Target, a putative ECF-subfamily RNA polymerase sigma factor from Actinomycetes, or possibly one domain of it: MRFEDFAAARLPALVRYARLLSGDQEQARDIVQDVLARALVRWARIDRADDQYAYVRRMVTNEYLSWRRRRKLPTVPLDLAPEPSAGRPAEHSDELWRLLAGLPRQQRAVLVLRYYEGLTDHEIAEVLGCRPSTVRGYASRALATLRIELRTAPEHEGALP

Starting design, a 90-residue minibinder: MSEEEREERYERRLEEFAERVEGMDGVEVAVFALLRQPAGPGLSDDQKRVLKRVYNRKSKDPAYRERMRRLFRREAEKYDDGFADIFDED

This is the structural model for those sequences.
């Protein structure tokens, strides 16, 4: 498959996936741009993979996690963006992303890797550089938070703290 | 491989999926369904039926169920795949 055909077919899915991870549409697009640029350079190798989409999607996951670790310069305005309230400047239609954006980044990554990617806890632990028990702990806390949020009715001001 | 062997393997894989989902609680099933949106690999009709069955058994609160229907309806409108069926009342 030619890279251009892959990119045209898969760009929307990759951006949506990156948005699930990051909770931020502009960041998601930047991550996917960087990943596709690298995928172009390596396309001969990626094209030989059994599942090119899964391969490139893993590159998106790694880029997101690496970007967080490589916080570089304060010249990025608002680069200290508060992790918990990112992507919540206005209450709008995307309630799923609001719920996910409220989670700590590691907990959000675990839910997305487990349920969207379908990775095992062992595979997630390898991606995150931790133990499978740590992955289960992140998932447990993330699910506990979502149990509370999904039971409450956030459409009312009185339902929120 | 014979047709019988193919059908047997399919049923076994579906049973394994069902066992995994059965181990989830109602909120976990809802989160799983929410995150398996149509831009990636979808769920088969049999898998959706399993999720719906487990969700219906484990999530009885009417207010919670109505909230889930609203949330999934909004997400399903972005994608044309019948994703919201899992949380519809039957």
């Amino acid at each position: 498959m030619r890279f251009e055909d892959f990119a045209a077919a898969r760009l929307p899915a990759l951006v949506r996936y990156a948005r699930l991870l990051s909770g931020d549409q502009e960041q998601a697009r930047d991550i996917v741009q960087d990943v596709l640029a690298r995928a172009l350079v390596r396309w001969a190798r990626i094209d030989r993979a059994d599942d090119q989409y899964a391969y490139v999607r893993r590159m998106v996951t790694n880029e997101y996690l690496s970007w967080r670790r490589r916080r570089k310069l304060p010249t990025v305005p608002l680069d200290l963006a508060p992790e918990p309230s990112a992507g919540r400047p206005a209450e709008h239609s995307d309630e799923l992303w609001r719920l996910l954006a409220g989670l700590p980044r590691q907990q959000r990554a675990v839910l997305v890797l487990r349920y969207y990617e379908g990775l095992t806890d062992h595979e997630i632990a390898e991606v995150l550089g931790c133990r499978p028990s740590t992955v289960r702990g992140y998932a447990s806390r993330a699910l506990a938070t979502l149990r509370i949020e999904l039971r409450t009715a956030p459409e009312h001001e009185g339902a929120l703290p | 491989m014979s047709e019988e062997e193919r059908e047997e393997r399919y049923e076994r894989r579906l049973e394994e999926f069902a066992e995994r989902v059965e181990g989830m609680d109602g909120v976990e099933v809802a989160v799983f369904a929410l995150l398996r949106q149509p831009a990636g690999p979808g769920l088969s009709d049999d898998q959706k039926r399993v999720l719906k069955r487990v969700y219906n058994r484990k999530s009885k609160d009417p207010a919670y169920r109505e909230r889930m229907r609203r949330l999934f309806r909004r997400e399903a409108e972005k994608y044309d795949d019948g994703f919201a069926d899992i949380f519809d009342e039957d």

The site was mostly helical, a surface of leucines (L96, L111, L143, L146, L150) and tyrosines (Y115, Y116) bordered by charged residues such as R16, D94, E95 and R147. The binder's second helix lay across the tyrosines and L143, while its fourth reached from target L150 to the stretch around E95. The structures, and the effect of each sequence change, were inferred by computation rather than measured.

The first mutant combined the binder edits F32W and E75L, and was predicted to bind far less tightly than the starting design, which remained the working design. Binder F32 had rested against target Y115, and E75 had touched L96 close to the like charge of D94. The mutant could not be placed reliably. The larger indole may have crowded Y115, but the two edits could not be separated.

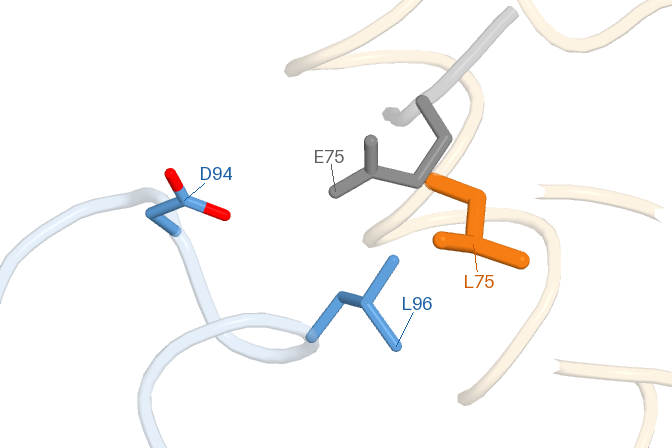
E75L laid onto the earlier pose, with the old side chain gray, the new one orange, and target D94 and L96 blue. Here and below, any dashes link polar atoms that lie close in one sampled model; the text follows the consensus of the predictions, so the two can differ.

With V31P and F32W, computed affinity declined steeply, and again no dependable pose emerged. Binder V31 had nestled against target L143 and L146. Proline lacks the amide hydrogen that a helix relies on and may have distorted the second helix, although F32W, shared with the previous mutant, was also suspect.

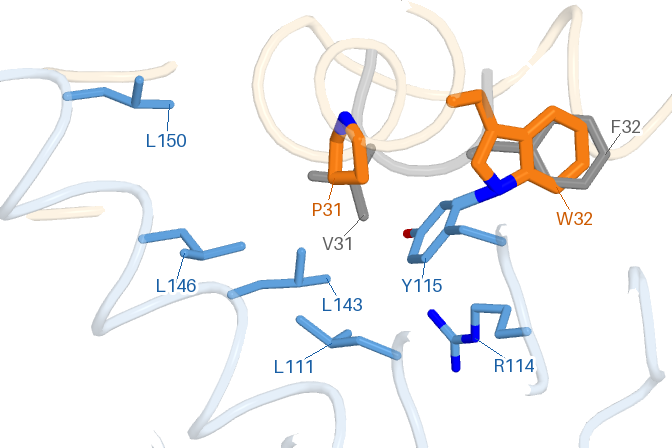
V31P and F32W, with target L111, R114, Y115, L143, L146 and L150.

For L34V with R67M, predicted affinity was similar to the working design's, and neither edit was kept. Valine still reached target L96. Binder R67 had formed a salt bridge to E95 and hydrogen bonds to the backbone of L150 and T152, whereas methionine only grazed L150. The pose shifted, and a new hydrogen bond from binder R20 to the backbone of target G118 may have offset some of the loss.

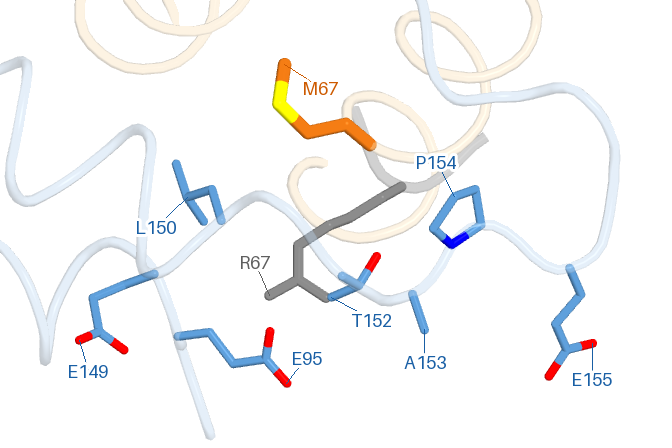
R67M, with target E95, L150, T152 and neighboring residues.

The pairing of E28Y and R67K was notable for severely impairing predicted binding. Binder E28 had lain against target Y115 and L143 and hydrogen-bonded to the tyrosine. No trustworthy pose showed what replaced these contacts. Since position 67 had tolerated methionine, the bulky, neutral ring at 28 seemed the likelier cause.

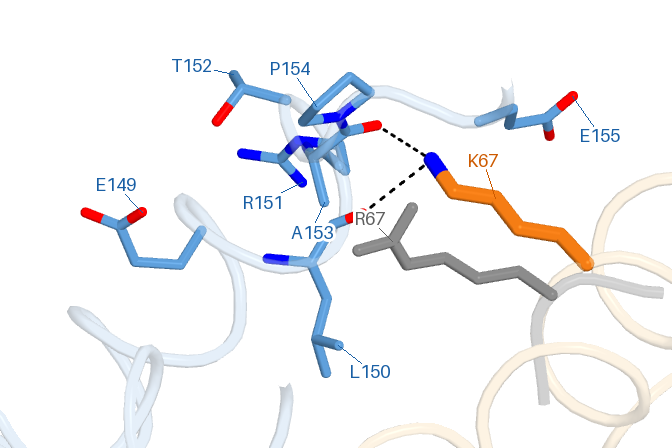
R67K, with the target segment from E149 to E155.

E28L alone also gave a modelled complex far weaker than the working design's, with no settled pose. Leucine is close to glutamate in size but cannot accept a hydrogen bond from target Y115. This suggested that the carboxylate itself mattered, despite its partly hydrophobic surroundings.

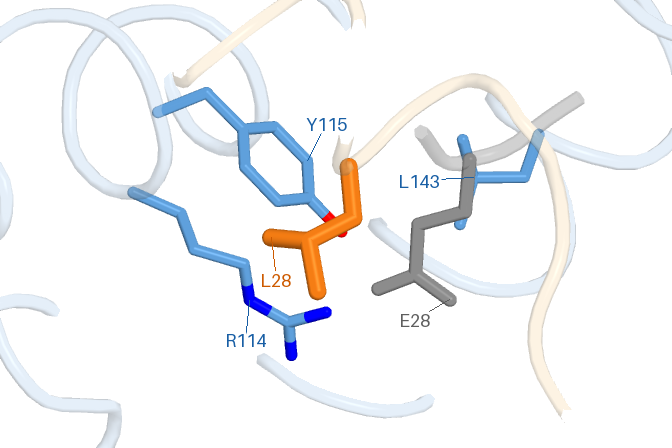
E28L laid onto the earlier pose, with target R114, Y115 and L143.

In silico, Y64L improved affinity, and the mutant became the working design. Both side chains leaned on target L150, but with the smaller leucine the binder shifted. Binder E28 gained a salt bridge to R114, L35 reached L96, and E75 hydrogen-bonded to the L96 backbone. The salt bridges of binder R67 and K78 were lost, as was the contact of L35 with L111. The benefit probably came from this reseating as a whole.

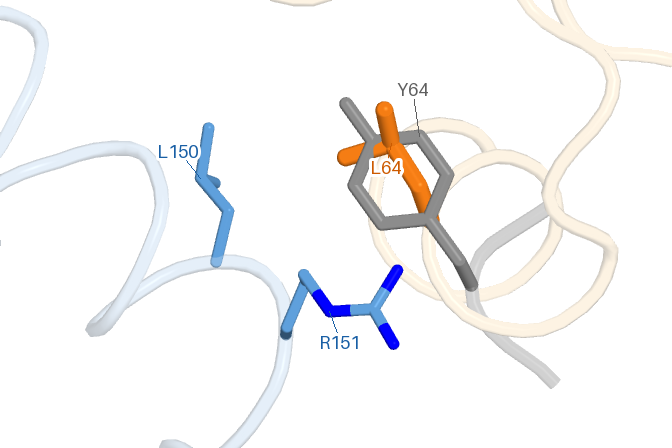
Y64L, with target L150 and R151.

The mutant carrying R20Y and Q37F had much the same predicted affinity as the working design and was set aside. Binder R20 had hydrogen-bonded to the backbone of target R114, while tyrosine merely brushed R114 and Y115. Binder Q37 had skimmed R16, and phenylalanine found no lasting partner. Neither position appeared to bear much load.

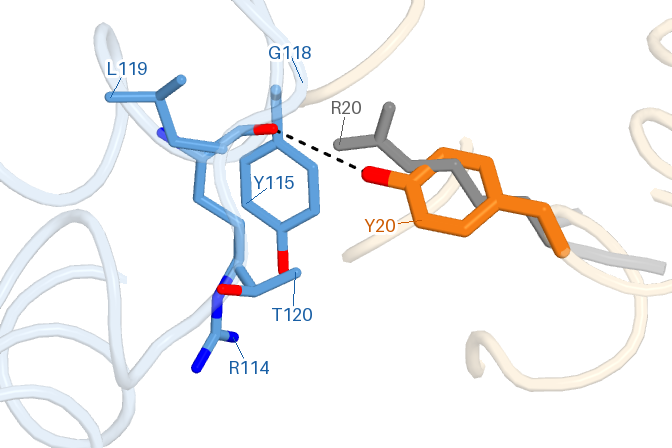
R20Y, with target R114, Y115, G118, L119 and T120.

F32V with R36H was notable for improving predicted binding, and both edits were carried forward. Valine kept the contact with target Y115. Histidine stayed against Y116 but gave up arginine's contact with Y115 and its hydrogen bond to the Y116 backbone. Among other adjustments, binder L35 moved from L96 to L100, and R67 regained its salt bridge to E95. Smaller side chains may have fitted the tyrosines better, consistent with the poor showing of both W32 mutants, though neither edit was tested alone.

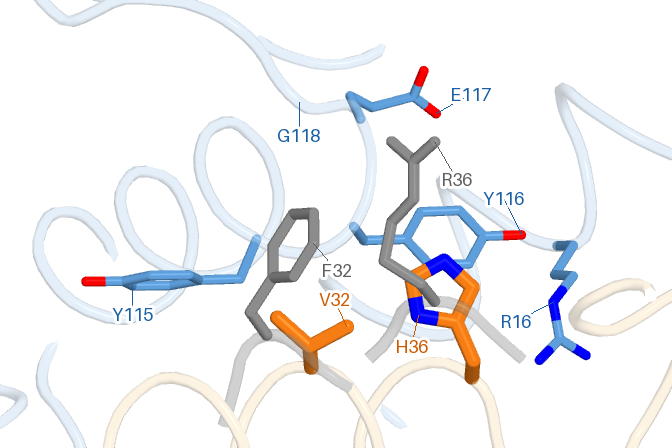
R36H and F32V, with target R16, Y115, Y116, E117 and G118.

The K78E mutant was expected to bind about as tightly as the working design and was not adopted. Binder K78 by then had no steady partner. Glutamate came near the like charge of target E91, and binder R74 lost a salt bridge to E157, both apparently at little cost.

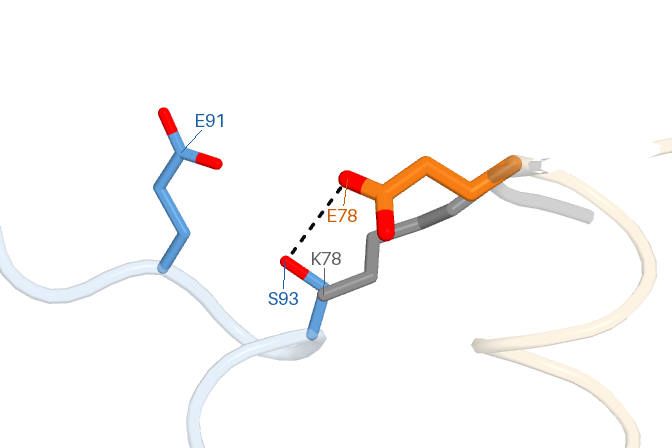
K78E, with the old binder laid onto the new pose beside target E91 and S93.

With L34A and Q37D, computed affinity was on par with the working design's, and the pair was dropped. Alanine still touched target L96, and aspartate formed a salt bridge with R19 in a shifted pose. The new ion pair may have balanced the smaller hydrophobic side chain, or both changes may have mattered little.

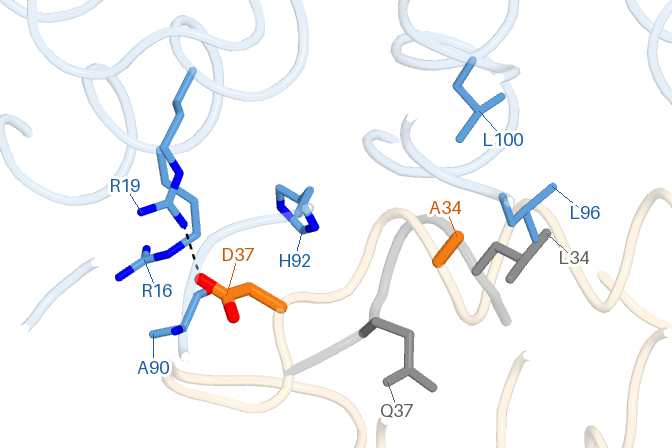
L34A and Q37D, with target R16, R19, L96, L100 and nearby residues.

For P38L, predicted affinity was higher, and the edit joined the working design. Proline had made only glancing contact with target R16. Leucine settled among L20, S93, L96 and W97, and its backbone hydrogen-bonded to R19. Next door, binder A39 gained contacts with L20 and Y116, and the G40 backbone bonded to Y116. A larger apolar side chain and release from proline's backbone constraint plausibly both helped.

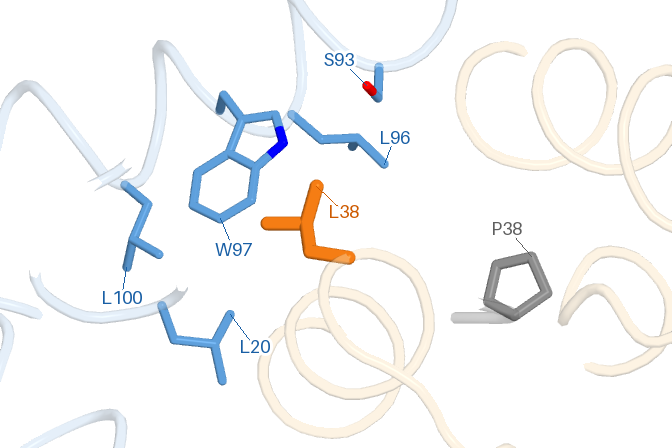
P38L, with the old binder laid onto the new pose beside target L20, S93, L96, W97 and L100.

E75Q was of interest for leaving predicted binding essentially unmoved, and it was not retained. Binder E75 had touched target L96 and hydrogen-bonded to the S93 backbone, while glutamine lay against D94 and L96. Neither the charge nor that bond seemed essential.

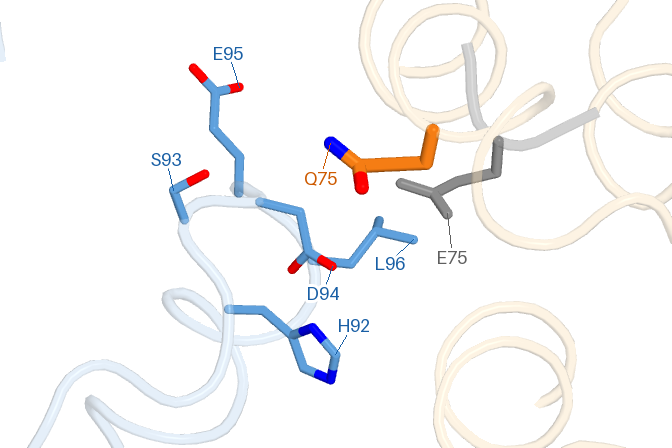
E75Q, with the target segment from H92 to L96.

The R70Y complex was modelled as about equally tight, so the working design stood. Binder R70 lost its salt bridge to target E155, and the tyrosine scarcely reached H92 and E95. New contacts between binder R74 and H92 may have compensated, even as L38 lost its backbone bond to R19.

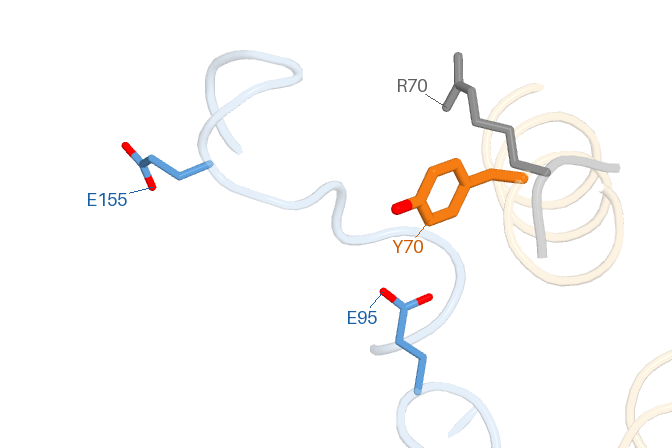
R70Y, with target E95 and E155.

In silico, V27D with V29L matched the working design in affinity and went no further. Binder V27 had rested on target R147, and aspartate kept that contact while adding salt bridges to R147 and R151. Position 29 had no steady contact in either form. The cost of stripping water from the charges, or the loss of the bond from binder G40 to Y116, may have cancelled any gain.

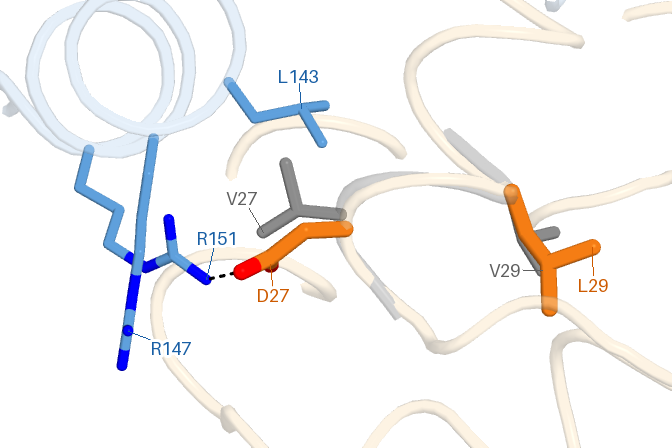
V27D and V29L, with target L143, R147 and R151.

For V27L with L71Y, predicted affinity was higher than the working design's, and both edits were kept. Binder L27 reached target L143 as well as R147. Y71 retained leucine's contact with L96 but not with E95, and binder E28 regained its salt bridge to R114. Wider hydrophobic coverage at 27 was a plausible reason, but the credit could not be divided.

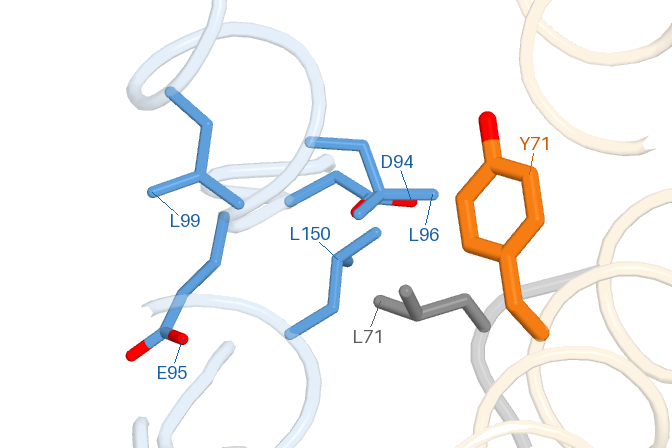
L71Y, with target D94, E95, L96, L99 and L150.

That mutant was the best overall. It carried V27L, F32V, R36H, P38L, Y64L and L71Y, and was predicted to bind far better than the start, through a confidently modelled interface.

Final design: MSEEEREERYERRLEEFAERVEGMDGLEVAVVALLHQLAGPGLSDDQKRVLKRVYNRKSKDPALRERMRRYFRREAEKYDDGFADIFDED

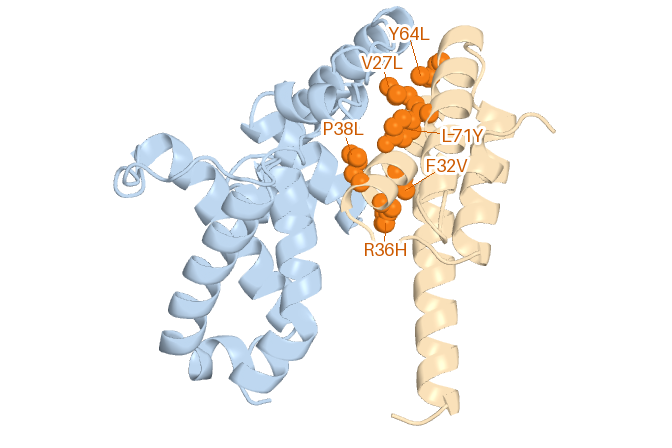
The whole final complex, with the target pale blue, the binder pale orange and the side chains that differ from the start as orange spheres.

The predictions favored a largely apolar face on the binder's second helix, with a glutamate at 28 to engage target Y115 and R114. Around it, binder L27 covered L143 and R147, valines at 31 and 32 met Y115, and L35 lay among L20, L100, V112 and both tyrosines. Histidine at 36 sat against Y116, and leucine at 38 extended the interface to W97. On the fourth helix, the preferred design set L64 and M68 against target L150 and Y71 against L96. Of the retained edits, only the leucines at 38 and 64 were shown to help on their own.

The predictions argued most clearly against a hydrophobic replacement for binder E28 and, less certainly, against tryptophan at 32 or proline at 31. Mutants that added salt bridges at 27 or 37, or removed them at 67 or 70, changed little. Beyond the one central carboxylate, modelled binding appeared to depend more on well-sized hydrophobic side chains than on extra ion pairs.